The binder covered a largely helical surface on the TfoX C-terminal domain of a bacterial protein, where hydrophobic side chains lay among charged and polar ones. The binder was a 126-residue nanobody, numbered sequentially along its chain. All structures and binding effects described here were inferred by computation, and none was measured.

Target: MKQNRKLIELRNIGKKIAVRLNEVGIFSENELRVIGPAEAHRMIKKKYANEVLPVCYYLYSFEGALKDKHWNEIDENRKRELRNQIS

Starting nanobody: QVQLVESGGGLVQPGGSLRLSCAASGSISKILLEGWYRQAPGKQRELVAHIFSNGEIYYADSVKGRFTISRDNAKNTVYLQMNSLKPEDTAVYYCNEITRLEGESSSTTGPTRMSWGQGTQVTVSS

The predicted pose of the binder on its target:
Amino acid sequence: MKQNRKLIELRNIGKKIAVRLNEVGIFSENELRVIGPAEAHRMIKKKYANEVLPVCYYLYSFEGALKDKHWNEIDENRKRELRNQIS
Amino acid sequence: QVQLVESGGGLVQPGGSLRLSCAASGSISKILLEGWYRQAPGKQRELVAHIFSNGEIYYADSVKGRFTISRDNAKNTVYLQMNSLKPEDTAVYYCNEITRLEGESSSTTGPTRMSWGQGTQVTVSS
Repeated sequence: MKQNRKLIELRNIGKKIAVRLNEVGIFSENELRVIGPAEAHRMIKKKYANEVLPVCYYLYSFEGALKDKHWNEIDENRKRELRNQIS
Repeated sequence: QVQLVESGGGLVQPGGSLRLSCAASGSISKILLEGWYRQAPGKQRELVAHIFSNGEIYYADSVKGRFTISRDNAKNTVYLQMNSLKPEDTAVYYCNEITRLEGESSSTTGPTRMSWGQGTQVTVSS
């Protein structure tokens, strides 16, 4: 019986990032969780190919949102794994 | 590709019932999540219910106790049984399916596909 929070209720996810998640079809925590941080990042990057997407505001933020951690609290080994998943 | 076709919408009086169906075709990938969303005119699309591949289910508070989501794997069809309908349930209802294209369904690294149906209108009015 765990709740499916709205994106804006998740840590690290502000209005701008929530809008970009919506634009690629992700509307809730459950969708973000099953898609995963790396794929969500890739989906947004594909739509915004000419922008630099800082990993701290996207990839790490998605990971932290799902784990209820601020993105800068993610350990360095995990950050490296995440970066490898989008390379 | 996966195509989703919703059916079962219509006009019903308050307190009535409807059963929506979402038939999937062409599935060759592992299903991660299936769900129902709805969108009323001038409002944002909102989650109604989710069902995971392992059978776990979530309902939005606004429909809990009145709506039931279920899946018939033999027919590749997801259902939404809507009871005790209210005027505020009036919306276009969309089904949604998320599949993993490569790798294990538990993986968070592989590409996915998100599919939406075209929607079915539900109108609750006297």

Changes always refer to the binder, and the starting design served as the first running best.

## Mutant 1

The changes were p.Leu32Ile (CDR1), p.Phe52Tyr (CDR2) and p.Pro111Asn (CDR3). Leu32 had rested on target Val34, Phe52 had touched Asn30 and Val34, and Pro111 had grazed Glu39 and Arg42. The mutant scored far below the running best. No reliable binding mode emerged, leaving the cause open.

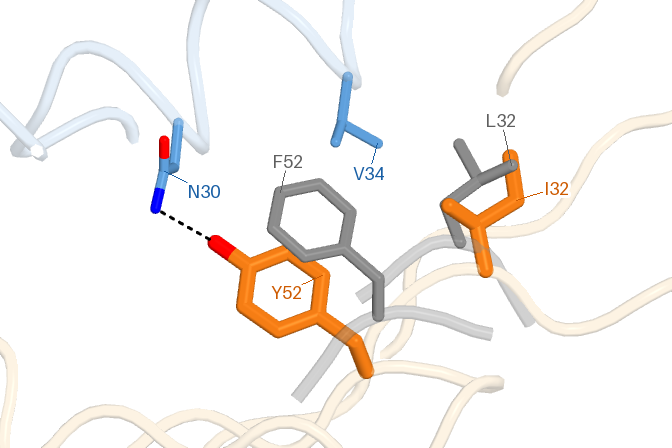
Changes p.Phe52Tyr and p.Leu32Ile near target Asn30 and Val34, with old side chains gray, new ones orange and target residues blue. Throughout, dashed lines are the polar contacts of just the one model drawn; only those that persist from model to model count as bonds in the text.

## Mutant 2

Here p.Leu32Ile accompanied p.Tyr58Gly (CDR2) and p.Ser107Arg (CDR3). Leu32 had contacted target Val34, Tyr58 had lain against Gln3 and Asn4, and Ser107 had just reached Val34. This combination also scored far below the running best. It could not be placed confidently, and the shared Ile32 was only a suspect.

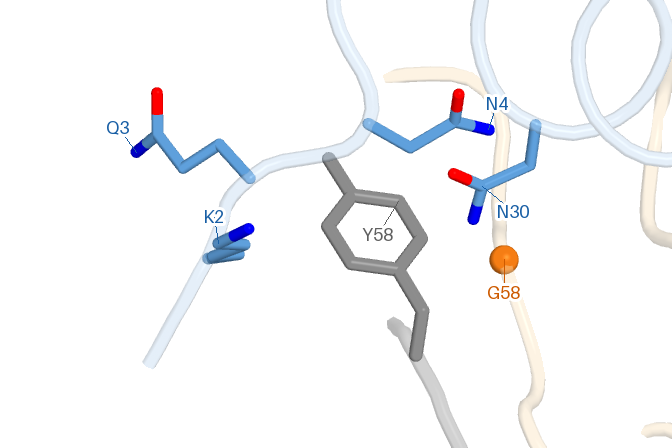
Change p.Tyr58Gly near target Gln3, Asn4 and Asn30.

## Mutant 3

In CDR1, p.Leu33Ile replaced a leucine touching target Glu31 and Val34. The mutant scored about level with the running best and was not kept. Ile33 retained only Val34, suggesting that its Glu31 contact was dispensable.

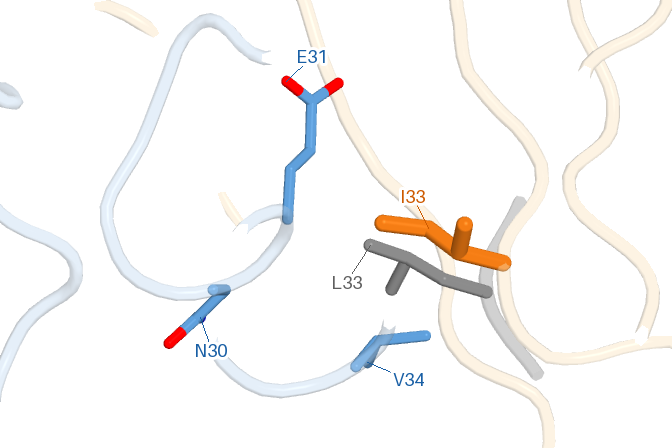
Change p.Leu33Ile near target Asn30, Glu31 and Val34.

## Mutant 4

Alone, p.Phe52Tyr added a hydroxyl to the ring that met target Asn30 and Val34. It scored on a par with the running best, which stayed. Tyr52 hydrogen-bonded to Asn30 but left Val34, perhaps an even trade.

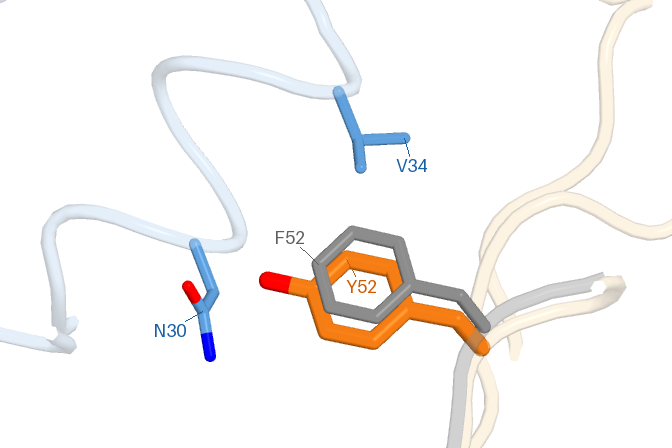
Change p.Phe52Tyr beside target Asn30 and Val34.

## Mutant 5

Two CDR3 changes, p.Arg100His and p.Thr109Ile, joined p.Phe52Tyr at the Asn30 and Val34 contact. Arg100 had hydrogen-bonded to the target's Val34 backbone, while Thr109 had touched Gln85 and bonded to Arg42 through its main chain. The result scored far below the running best, without a dependable pose. Since Tyr52 alone was tolerated, the CDR3 changes were the likelier cause.

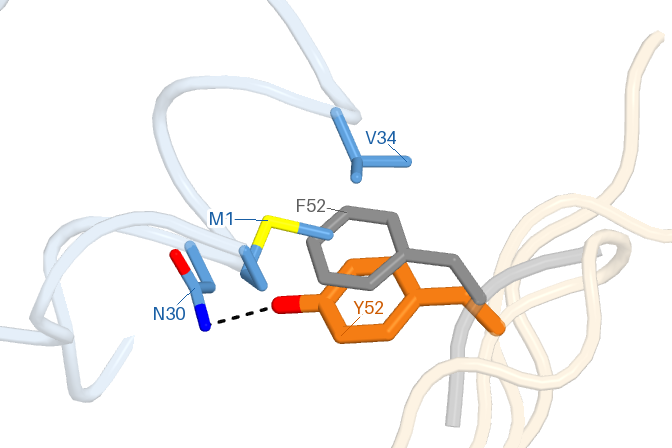
Change p.Phe52Tyr near target Asn30 and Val34.

## Mutant 6

The CDR3 change p.Thr112Lys replaced a residue that leaned on target Glu39 and held it by a backbone hydrogen bond. This mutant scored far above the running best and took its place. Lys112 lay against Val34 and Ile35, while the Glu39 bond and the bond from binder Thr109 to Arg42 disappeared. No salt bridge appeared, so the predicted gain may have come from lysine's hydrocarbon stem covering a nonpolar patch.

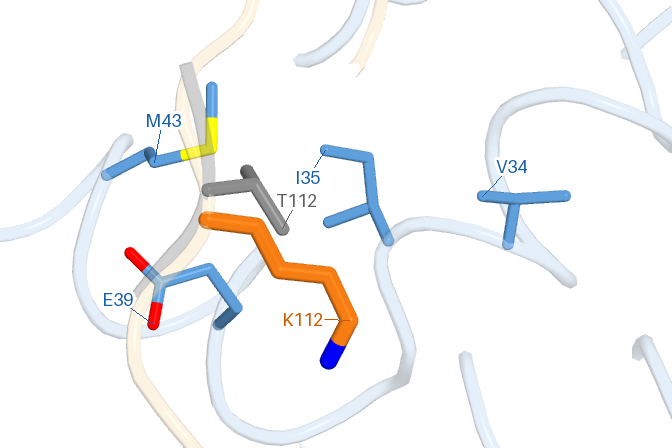
Change p.Thr112Lys among target Val34, Ile35, Glu39 and Met43.

## Mutant 7

Next came p.Phe52Leu, p.Ser107Tyr and p.Lys112Val. Phe52 had started out against target Asn30 and Val34, Ser107 now had no lasting partner, and Lys112 covered Val34 and Ile35. Scoring above the running best, the mutant was carried forward with all three changes.

Leu52 touched Asn30, and Tyr107 had no steady contact. Val112 met Ile35 and Glu39, restoring the backbone bond to the latter. Binder Arg100 and Thr109 regained their bonds to the Val34 backbone and Arg42, although Ile98 left Val34. Combining nonpolar packing with these bonds plausibly helped, but no change could be credited separately.

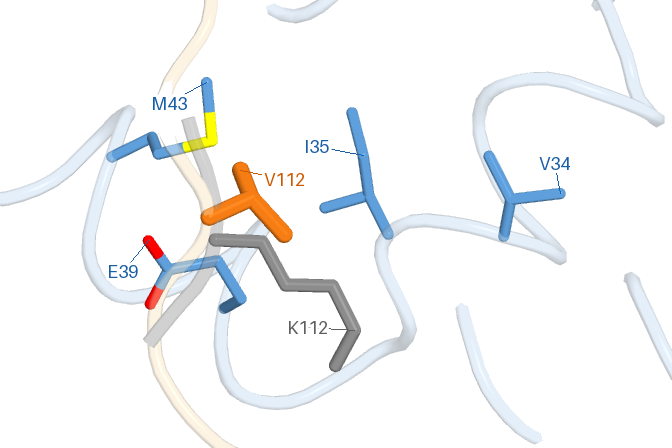
Change p.Lys112Val among target Val34, Ile35, Glu39 and Met43.

## Mutant 8

This mutant combined p.Tyr58Asp, p.Thr109Gly and p.Met114Arg (CDR3). Tyr58 had touched target Asn4, Thr109 had engaged Arg42 and Gln85, and Met114 had covered Gly25 and Met43. It scored far below the running best.

Asp58 kept Asn4, and Gly109 kept only the Arg42 bond. Arg114 bonded to the Gly25 backbone and formed a salt bridge with Glu31, but left Met43. Binder His50 lost its Glu31 bond, and Arg45 left Phe27. The new charge pair may have displaced more useful contacts.

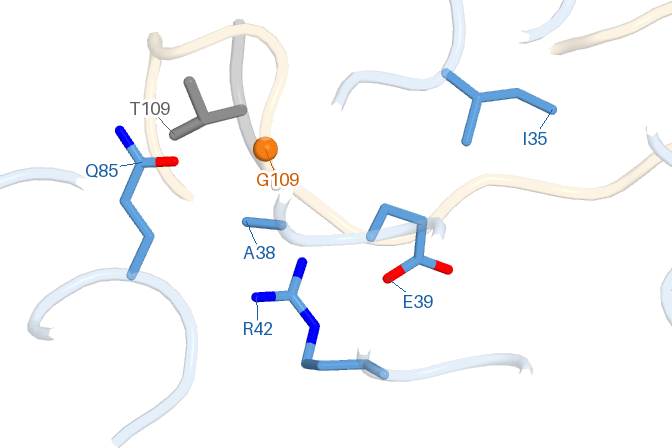
Change p.Thr109Gly near target Glu39, Arg42 and Gln85.

## Mutant 9

The changes p.Leu32Gly, p.Leu52Gly and p.Pro111Leu altered residues that had, respectively, touched target Val34, touched Asn30, and brushed Glu39 and Arg42. Together they scored far below the running best. None of the new residues held a steady contact, and binder Thr109 and Val112 lost their backbone bonds. Removing two leucines probably stripped away packing, while losing proline may have loosened CDR3.

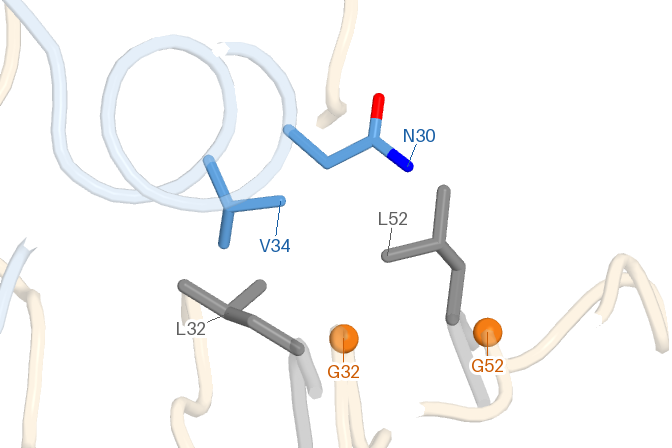
Changes p.Leu52Gly and p.Leu32Gly near target Asn30 and Val34.

## Mutant 10

With p.Tyr58Gln, p.Arg100Tyr and p.Val112Leu, the affected contacts were Tyr58 on target Asn4, Arg100 on the Val34 backbone, and Val112 on Ile35 and Glu39. The mutant scored far below the running best and had no trustworthy pose. Losing arginine's long, hydrogen-bonding side chain was one possible reason.

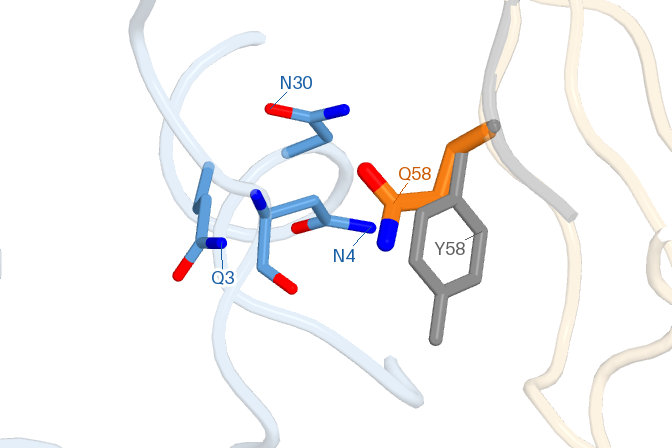
Change p.Tyr58Gln, laid onto the earlier design's pose, near target Gln3, Asn4 and Asn30.

## Mutant 11

Here p.Leu52Tyr, p.Ile98Val (CDR3) and p.Thr109Glu replaced residues contacting target Asn30, Ile35, and Arg42 with Gln85, respectively. Again the mutant scored far below the running best. Tyr52 bonded to Asn30 and reached Val34, but binder His50 lost Asn30. Val98 scarcely reached Ile35, and Glu109 kept the Arg42 bond while trading Gln85 for Gly36. Thinner cover of Ile35 and displacement of His50 may both have contributed.

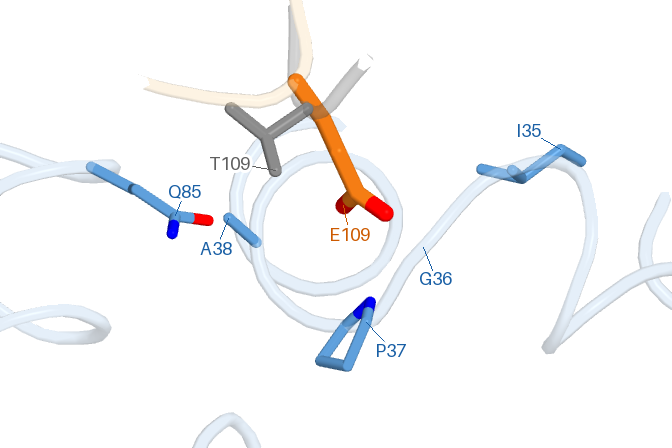
Change p.Thr109Glu near target Gly36, Ala38 and Gln85.

## Mutant 12

By itself, p.Thr109Gly removed the side chain of a residue that touched target Gln85 and bonded to Arg42. It scored roughly even with the running best and was set aside. Gly109 lost Gln85 but kept the backbone bond, suggesting that threonine's side chain mattered little and that mutant 8 had suffered from its other changes.

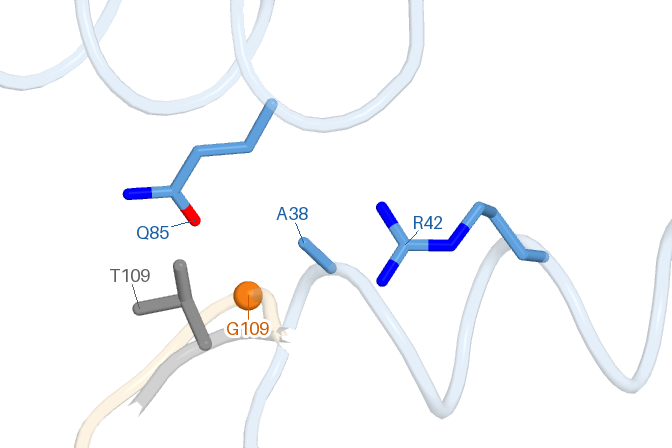
Change p.Thr109Gly near target Ala38, Arg42 and Gln85.

## Mutant 13

Three enlargements were combined: p.Tyr58Trp at the contact with target Asn4, p.Thr109Ile at Arg42 and Gln85, and p.Val112Leu at Ile35 and Glu39. The mutant scored below the running best. Trp58 and Leu112 kept their neighbors, but Leu112 lacked the Glu39 bond, Ile109 lost steady contact, and binder Arg100 released the Val34 backbone. The added bulk may have unseated CDR3.

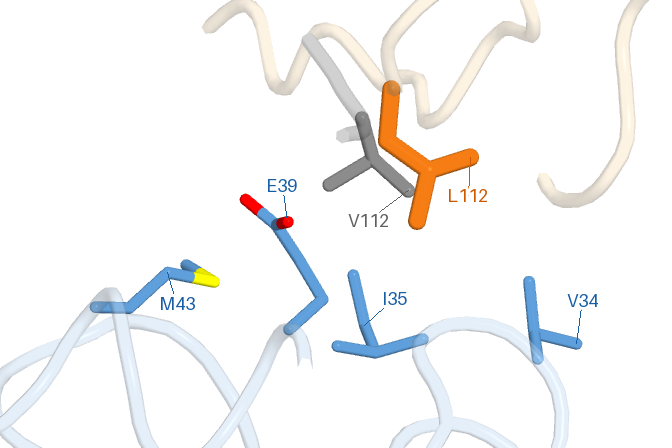
Change p.Val112Leu among target Val34, Ile35, Glu39 and Met43.

## Mutant 14

The CDR3 change p.Ser105Thr affected a residue without stable target contact. The mutant scored much like the running best and was not adopted. Thr105 also found no partner, which probably explained the indifference.

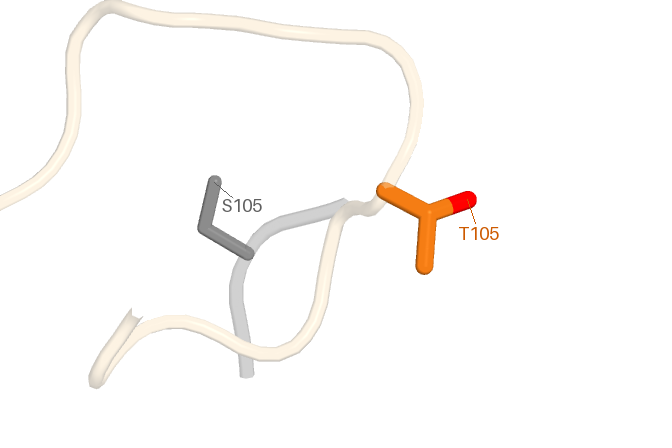
Change p.Ser105Thr, with the old binder laid onto the new pose and no target residue close enough to draw.

## Mutant 15

This mutant carried p.Leu52Ala, p.Arg100Phe and p.Gly110Glu (CDR3). Leu52 had touched target Asn30, Arg100 had bonded to the Val34 backbone, and Gly110 had skimmed Glu39 and Arg42. It scored far below the running best, and no convincing complex was predicted. Phenylalanine could not supply arginine's side-chain bond, though either other change might also have hurt.

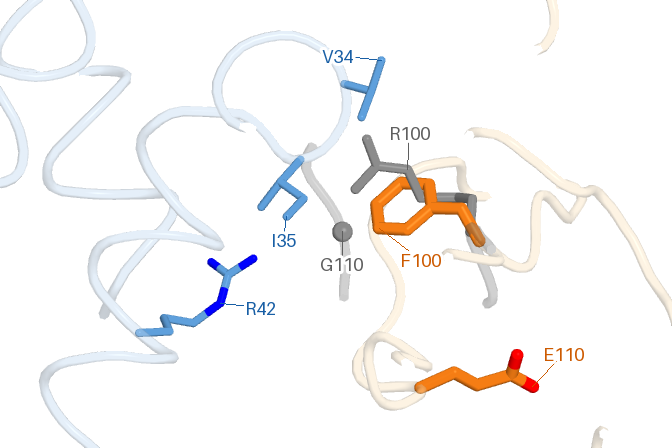
Changes p.Arg100Phe and p.Gly110Glu, laid onto the earlier design's pose, near target Val34, Ile35 and Arg42.

## Mutant 16

The changes were p.Glu34Arg (CDR1), p.Leu101Pro (CDR3) and p.Thr109Gly. Binder Glu34 and Leu101 had lacked steady contacts, whereas Thr109 had engaged target Arg42 and Gln85. The mutant scored above the running best and replaced it.

Arg34 and Pro101 still had no steady partners. However, Gly109 made backbone bonds to Arg42 and Gln85, and binder Tyr107 settled against Arg78, with backbone bonds to Arg78 and Gln85. Because Gly109 alone had been neutral, the other changes probably contributed indirectly, perhaps by reshaping CDR3.

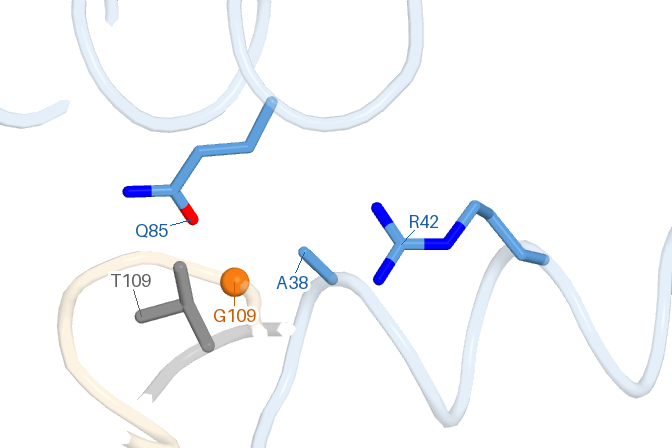
Change p.Thr109Gly near target Ala38, Arg42 and Gln85.

## The resulting design

Mutant 16 was the best overall and scored far above the start, with a confidently predicted interface. It carried p.Glu34Arg, p.Phe52Leu, p.Leu101Pro, p.Ser107Tyr, p.Thr109Gly and p.Thr112Val.

Final nanobody: QVQLVESGGGLVQPGGSLRLSCAASGSISKILLRGWYRQAPGKQRELVAHILSNGEIYYADSVKGRFTISRDNAKNTVYLQMNSLKPEDTAVYYCNEITRPEGESSYTGGPVRMSWGQGTQVTVSS

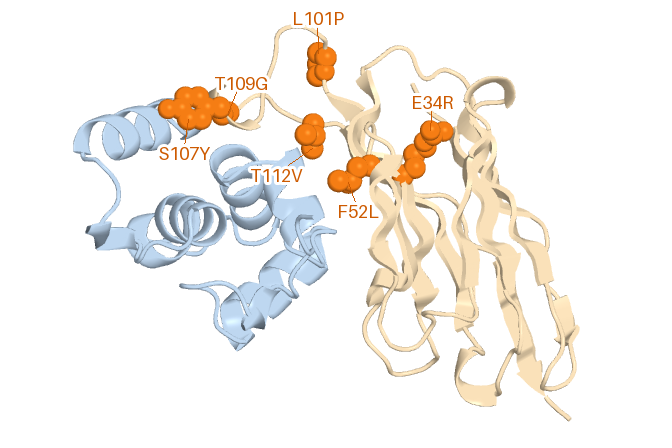
The final complex, with the target pale blue, the binder pale orange and side chains differing from the start as orange spheres.

The predictions favored nonpolar cover of target Val34 and Ile35, supplied by binder Leu32, Leu33, Ile98 and Val112. Framework residues Tyr37, Arg45, Leu47 and Trp116 surrounded target Phe27, and binder Met114 covered Gly25 and Met43. Binder Tyr58 met Asn4, and position 52 accommodated an aromatic ring or leucine beside Asn30.

The favored polar contacts ran from binder His50 to target Asn30 and Glu31, from Tyr37 to Glu31, and from Arg100 to the Val34 and Ile35 backbone. In CDR3, residues 107 to 109 and 112 made backbone bonds with target Glu39, Arg42, Arg78 and Gln85, with glycine or threonine suiting position 109.

The predictions disfavored mutants that replaced binder Leu32, Tyr58 or Arg100, shrank positions 52 or 98 to glycine, alanine or valine, enlarged position 109, or put arginine at 114. These warnings all came from combined changes, so each remained tentative.